# Fitting a nanobody to a YceI-like protein

A surface that mixes small, nonpolar side chains with charged ones poses two problems: a binder must cover the first closely while leaving the second with water or polar partners. The target here, a bacterial lipid/polyisoprenoid-binding YceI-like domain-containing protein, presents such a surface, built largely from strands.

Target sequence: MHIRHLTVAAVFAALALASCDKPAEPGPSATGGTEAPATPAPGFAHAMTSDMSGYYMPVGDVAVGKWRLNHLFVGQSTDFQSWEGGSRSATFAPVMLQFDDATSPMVETELGETRSVTARVLPTSYAVSDTAVAFSGQSAELGRVTFEGRLDPGALATAKRNLGGDGVVMTGRLRVGDQTVEGVRMTWWMGD

Starting nanobody: EVQLLESGGGEVQPGGSLRLSCAASGFTFRLLYMSWYRQAPGKQREWVSHIDSRGKTGYAESVKGRFTISRDNAKNTLYLQMSSLRAEDTAVYYCARVEVDDDSVNVVWGQGTLVTVKP

Computed backbone of the complex, before any changes:
């Protein structure tokens, strides 16, 4: 019982310090809200007016060694907002590359035959706008992976109206480790 | 070491205008685009406008028709002309520069400049 009031008496009002704190916010007002959900995400940015989400599929074989590019994924604007706000998954990001190991056995799946070994590369940095996709990531299987693509918004809009098809919407450059593939052409597909 | 220095913020009446500037220096890699973002108190940072290396621009719907982004390449300076300002435009405005090379994507932010539209 008395301990309780003694505990209260542990008032360091001092606490002061706590109480020195005029209600003034301590950080610079230019960059920090006290209750802001997340700080800026260095290395990540998006600047797009339209929905770029979907699967960008290479035309022809795009490969470095045994690794063949299957697709570049672009998420919805809310995926970008969540990622940049600090809500980050170990298995999903708003920009990802997926590769198949072309030396691995084919296996039967509900979607047909696919390679049994794949690698998904999550970003260490990205920047996406209406006309550009830039990506850098690190993969245990592939090492450093970078991609820089120029997106044609008109071609993408046409592909979306046609629900896909074989029109090229993006041309880019892939780098895996020290190896570079220039002139990568990609079509758009909405996914399953 | 890219450095970005914003200026031009201040207080303005509703319906007024301001011009923000962002002087950029210390480039290391190729420019992909530059952009403006803003953050109001208690909200997440949101994209406002961008201009790419070829001069093509884009705008968030909330500012389209009222804000104009432009760039002076000789001065390495990005501008945001803001017109018809509203209370909702009150925020800290940030400049960002996106650069790329073979191995990296660099997103560099300025420290911000405060714009206050008085009610």
């Amino acid at each position: 019982m008395h301990i309780r009031h003694l505990t209260v008496a542990a008032v360091f009002a001092a606490l002061a310090l706590a109480s020195c704190d005029k209600p003034a916010e301590p950080g610079p007002s230019a960059t920090g809200g006290t209750e802001a959900p997340a700080t800026p995400a260095p290395g990540f940015a998006h600047a797009m007016t339209s929905d770029m989400s979907g699967y960008y599929m290479p035309v022809g074989d795009v490969a470095v060694g045994k690794w063949r590019l299957n697709h570049l994924f672009v998420g919805q604007s809310t995926d970008f907002q969540s990622w940049e706000g600090g809500s980050r998954s170990a298995t999903f990001a708003p920009v990802m590359l997926q590769f198949d190991d072309a030396t691995s056995p084919m296996v039967e799946t509900e979607l047909g035959e696919t390679r049994s070994v794949t690698a998904r590369v999550l970003p260490t940095s990205y920047a996406v706008s209406d006309t550009a996709v830039a990506f850098s990531g690190q993969s245990a299987e592939l090492g450093r992976v970078t991609f820089e693509g120029r997106l044609d918004p008109g071609a993408l809009a046409t592909a979306k109206r046609n629900l896909g098809g074989d029109g090229v919407v993006m041309t880019g450059r892939l780098r895996v480790g020290d190896q570079t593939v220039e002139g990568v052409r990609m079509t758009w597909w909405m996914g399953d | 070491e890219v450095q970005l220095l914003e200026s031009g913020g201040g207080e303005v009446q509703p319906g007024g205008s301001l011009r923000l500037s962002c002087a950029a220096s210390g480039f290391t890699f190729r420019l992909l685009y530059m952009s403006w973002y803003r953050q109001a108190p208690g909200k997440q940072r949101e994209w406002v406008s961008h201009i790419d290396s070829r001069g093509k621009t884009g705008y968030a719907e909330s500012v389209k028709g009222r804000f104009t982004i432009s760039r002076d390449n000789a001065k390495n300076t990005l501008y945001l002309q803001m017109s018809s300002l509203r209370a909702e435009d009150t925020a800290v405005y940030y400049c960002a520069r996106v650069e790329v090379d073979d191995d990296s994507v660099n997103v560099v932010w300025g420290q911000g400049t405060l714009v206050t539209v008085k009610p």

Every structure and binding outcome here comes from prediction, not measurement. Numbering is sequential along each chain, rather than by an antibody scheme. Each round makes swaps in the template, the best binder so far, within its binding loops, CDR1 to CDR3.

## Round 1: Y33Q/Y59H

Y33Q/Y59H gives a much poorer predicted binder. In the template, Y33 of CDR1 rests against target A47, A127 and S129, while Y59 of CDR2 only grazes target T49. The variant cannot be placed reliably. Losing the ring at 33 is a plausible cause, though the swaps are not tested separately.

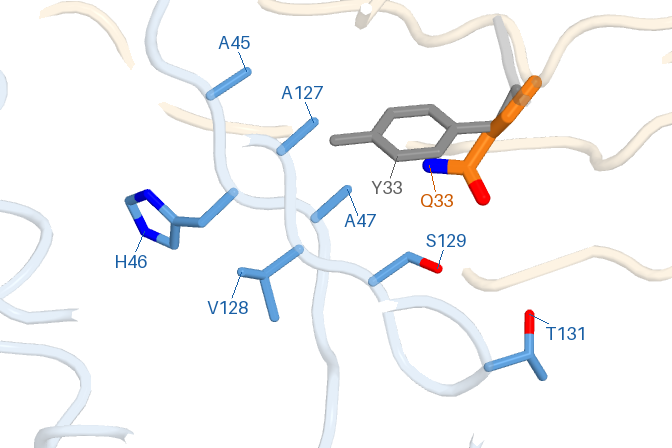
Y33Q is overlaid on the template pose, with the old side chain gray, the new one orange and target residues, including A47, A127 and S129, blue. The close-ups each come from a single predicted structure, whose polar contacts are dashed; only those that persist from model to model count as bonds in the text.

## Round 2: L32V/V105M

With L32V/V105M, the nanobody is expected to be a far weaker binder. Template L32 touches target A132, and V105 in CDR3 lies against target Y126, A134 and F135. No dependable pose emerges. Both swaps stay hydrophobic, which suggests that shape matters.

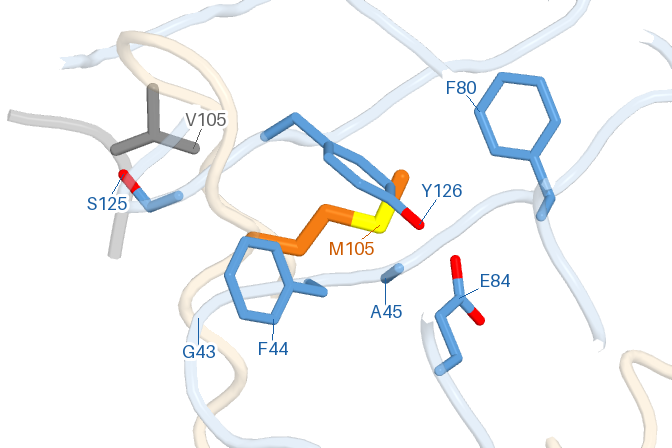
V105M is overlaid near target F44, S125 and Y126.

## Round 3: S104D/V107I

S104D/V107I makes a better predicted binder and becomes the template. In CDR3, I107 covers target G43, F44 and A45 as valine did, and D104, like serine, makes only glancing contact, now near target R144. The pose shifts: binder V105 gains packing with target S125 and A127, while binder D102 and D103 lose salt bridges to target R173 and R175, respectively. Added nonpolar contact may outweigh those losses.

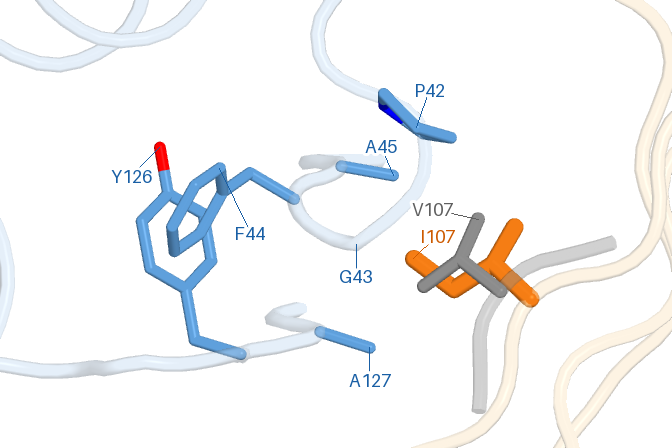
V107I is shown beside target G43, F44 and A45.

## Round 4: Y33F/D52E

The Y33F/D52E variant is expected to be a stronger binder, and both swaps are carried forward. Binder F33 keeps tyrosine's contacts and adds target V128. In CDR2, D52 hydrogen-bonds to target T131; the longer E52 also reaches target S129 and the backbone of D130 and T131, despite D130's like charge.

As the pose adjusts, binder H50 gains a hydrogen bond to target D130, and CDR3 loses backbone bonds to target S125 and S136. Either the ring's fit or glutamate's reach could explain the gain.

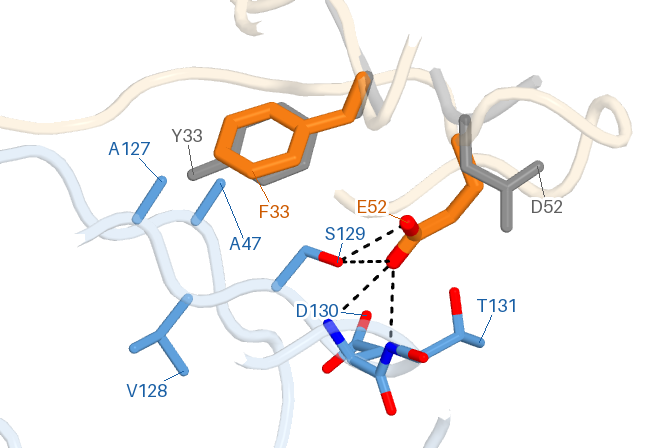
Y33F/D52E is shown with target A47 and A127 through T131.

## Round 5: F33E/V100H

F33E/V100H yields a much poorer predicted binder. Template F33 covers the patch around target A127, and V100 in CDR3 leans on target E148. The variant has no trustworthy pose, but burying a carboxylate against alanines would probably be costly.

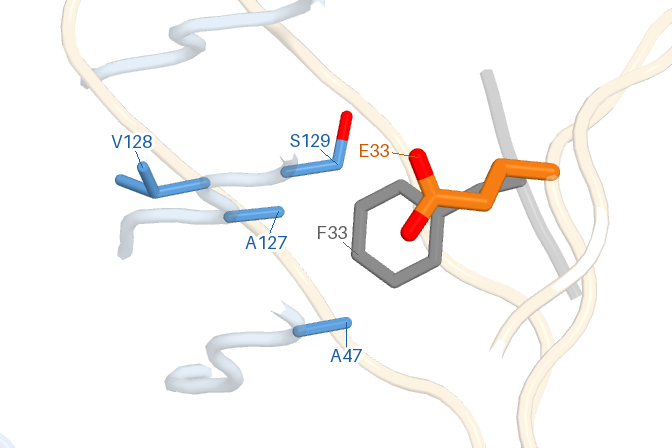
F33E is overlaid near target A47, A127, V128 and S129.

## Round 6: L32I/V105A

After L32I/V105A, the design is expected to be a much weaker binder. Template L32 meets target A132, and V105 meets target Y126, A134 and F135. Alanine may leave that surface uncovered, and isoleucine branches differently from leucine, but the new contacts cannot be assigned.

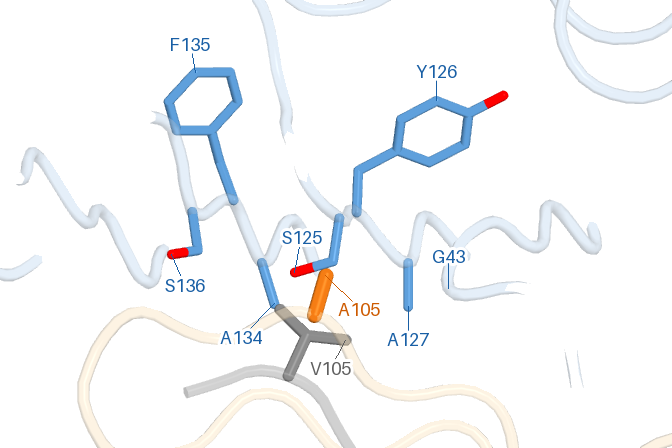
V105A is overlaid near target Y126, A134 and F135.

## Round 7: R30Y/D103S

R30Y/D103S is a comparable predicted binder, so the template stays. In CDR1, R30's salt bridge to target E148 gives way to a Y30 hydrogen bond with target R150. In CDR3, D103's salt bridge to target R175, present again in this template, gives way to an S103 hydrogen bond with target R173. In the shifted pose, target R150 also loses its like-charged binder neighbours R30 and R54, perhaps offsetting the lost bridges.

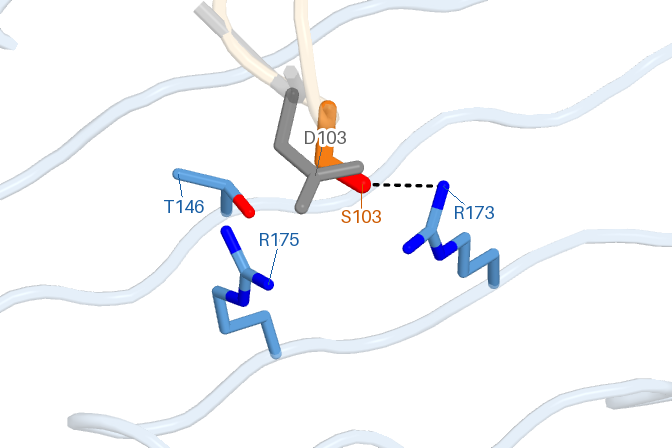
D103S is shown with target T146, R173 and R175.

## Round 8: F33K/R54Y

The F33K/R54Y pair produces a far poorer predicted binder. Replacing R54 in CDR2 should ease repulsion from target R150, but lysine at binder position 33 brings charge to the largely nonpolar patch under the ring. That cost may dominate, although the variant's placement is uncertain.

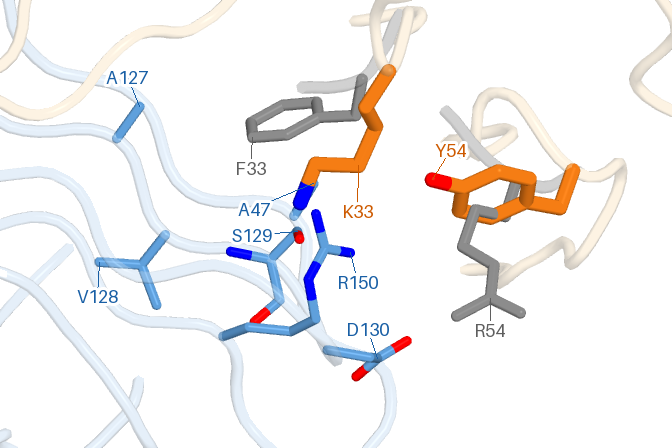
F33K/R54Y is overlaid near target A47, A127 and R150.

## Round 9: E52T/K56W

E52T/K56W is expected to be a much weaker binder, and no convincing complex forms in the model. Threonine is probably too short for binder E52's hydrogen bonds with target S129 through T131. Tryptophan also adds bulk to CDR2, where K56 merely brushes target P153.

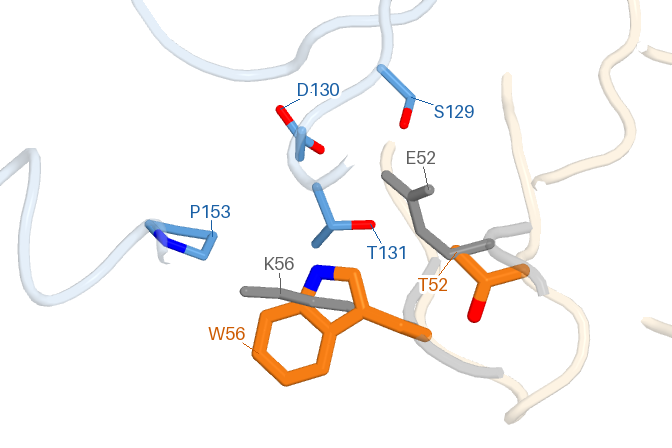
E52T/K56W is overlaid near target S129, D130, T131 and P153.

## Round 10: R54H/V105W

Introducing R54H/V105W gives a far poorer predicted binder, with no settled pose. Histidine should lessen binder R54's repulsion from target R150, so suspicion falls on tryptophan, which may be too large for valine's place against target Y126, A134 and F135.

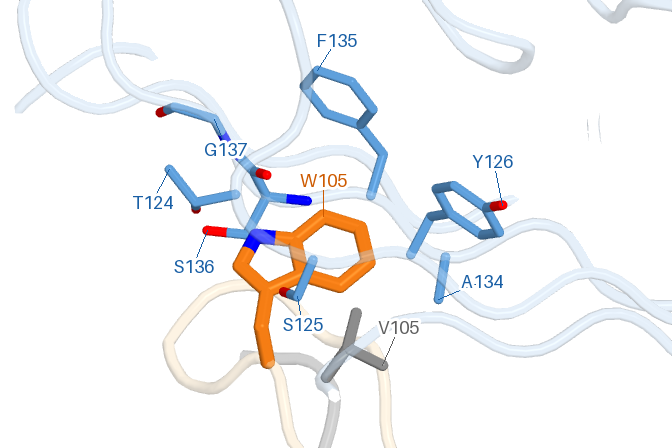
V105W is overlaid near target Y126, A134 and F135.

## Round 11: L32Y/E52H

With L32Y/E52H, the design is expected to be a far weaker binder. Histidine is unlikely to reproduce binder E52's bonds to target S129 through T131, and tyrosine may crowd target A132, which leucine touches. Without a reliable pose, either explanation remains possible.

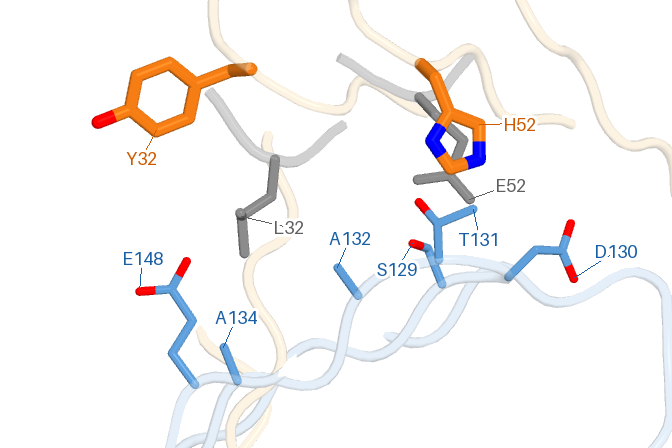
L32Y/E52H is overlaid near target S129 through A132.

## Round 12: D103L/D104W

D103L/D104W is a much poorer predicted binder. In the current template, these CDR3 aspartates form salt bridges with target R175 and R144, respectively. The variant cannot be positioned with confidence, plausibly because hydrophobic side chains offer those arginines no countercharge.

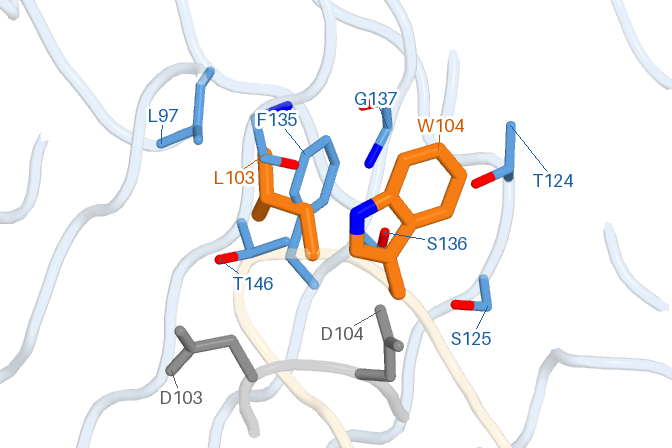
D103L/D104W is overlaid near target S125, S136 and T146.

## Round 13: V100T/V105F

V100T/V105F is expected to be a stronger binder and becomes the template. Binder T100, similar in shape to valine, keeps its contact with target E148 and adds a hydrogen bond to it. Binder F105 retains target Y126, A134 and F135 and spreads over S125, A127 and S136.

The pose moves, bringing binder I107 against target A127. Binder D102 gains a backbone hydrogen bond to target R173 but approaches the like charge of target E148. Both swaps plausibly contribute.

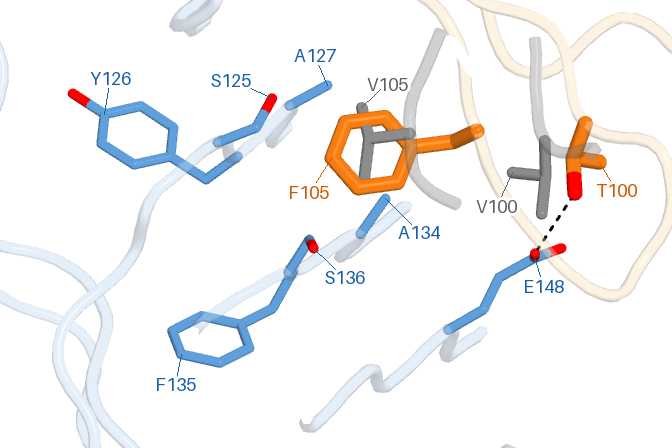
V100T/V105F is shown with target Y126, A134, F135 and E148.

## Round 14: L32F/Y59A

L32F/Y59A leaves a far poorer predicted binder, without a credible pose. Template L32 now only skims target A132, A134 and E148, and Y59 hardly meets target T49. These slight contacts do not explain so large a loss.

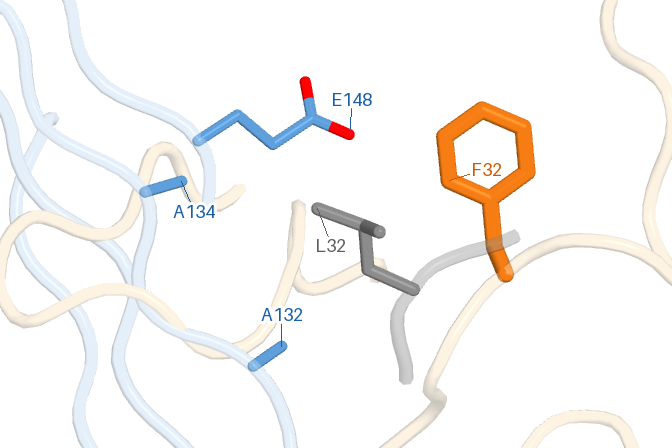
L32F is overlaid near target A132, A134 and E148.

## Round 15: T100S/N106D

The T100S/N106D variant is expected to be a much weaker binder. Binder S100 keeps the hydrogen bond to target E148 but loses threonine's packing, and neither residue at CDR3 position 106 makes lasting target contact. The pose shifts, breaking binder D103's salt bridge with target R173 and framework Q44's bond to the target Q81 backbone, though binder D102 leaves target E148's like charge. The missing methyl or the added charge could be responsible.

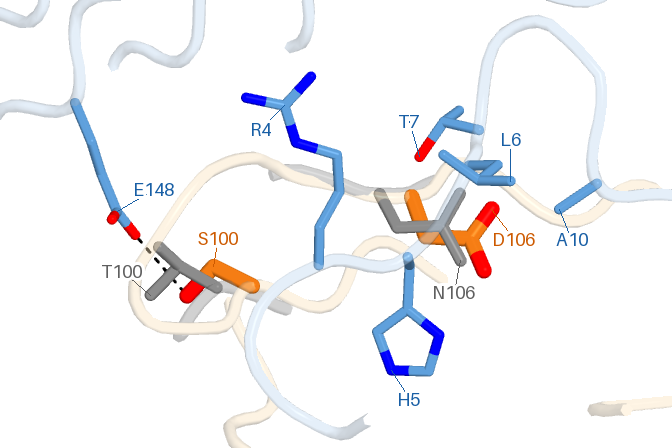
T100S/N106D is shown with target E148, R4 through T7, and A10.

## Round 16: T100S/F105S

T100S/F105S gives a much poorer predicted binder. The swaps remove a methyl beside target E148 and the ring covering the patch around target Y126 and F135. Lost packing is the likely cause, though no reliable pose confirms it.

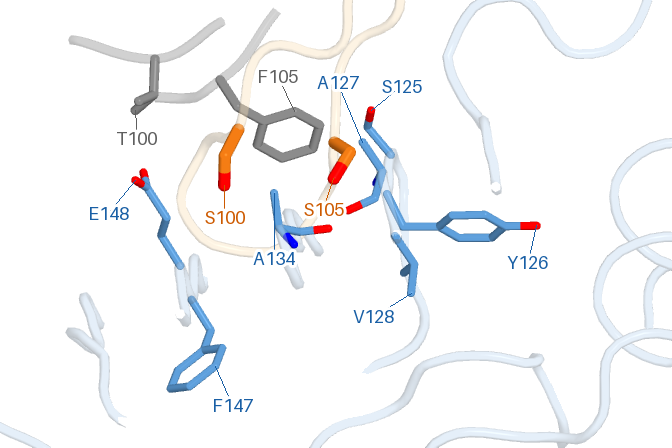
T100S/F105S is overlaid near target Y126, A134 and E148.

## The resulting design

The best design comes from round 13 and carries Y33F/D52E/V100T/S104D/V105F/V107I. It is a far better predicted binder than the start, with a confidently modelled interface.

Final sequence: EVQLLESGGGEVQPGGSLRLSCAASGFTFRLLFMSWYRQAPGKQREWVSHIESRGKTGYAESVKGRFTISRDNAKNTLYLQMSSLRAEDTAVYYCARVETDDDDFNIVWGQGTLVTVKP

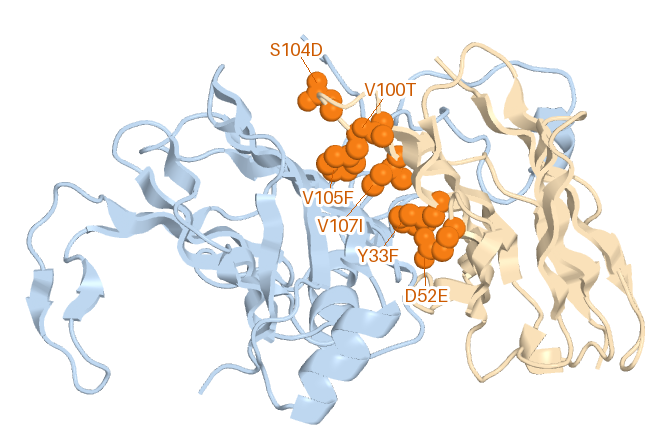
The final complex shows the target in pale blue and the binder in pale orange, with side chains changed from the start as orange spheres.

## What this target wants

The predictions favor fitted hydrophobic side chains over the target's strands: binder F33 on target A47 and A127 through S129, F105 across target S125 through A127 and A134 through S136, and I107 on target G43 through A45. The binder's framework adds W47 against target A47 through T49.

Around these, they favor polar partners: binder E52 for target S129 through T131, T100 for target E148, and CDR3 aspartates near the target's arginines, although serine at 103 is tolerated alongside R30Y.

They disfavor variants with glutamine or a charge at binder position 33, threonine or histidine at 52, serine or histidine at 100, or hydrophobic residues at both 103 and 104. Size alone is no guide at 105, where variants with alanine, serine, methionine and tryptophan all fare badly, as does every variant replacing L32. Because all swaps come in pairs, these preferences remain inferences about the individual positions.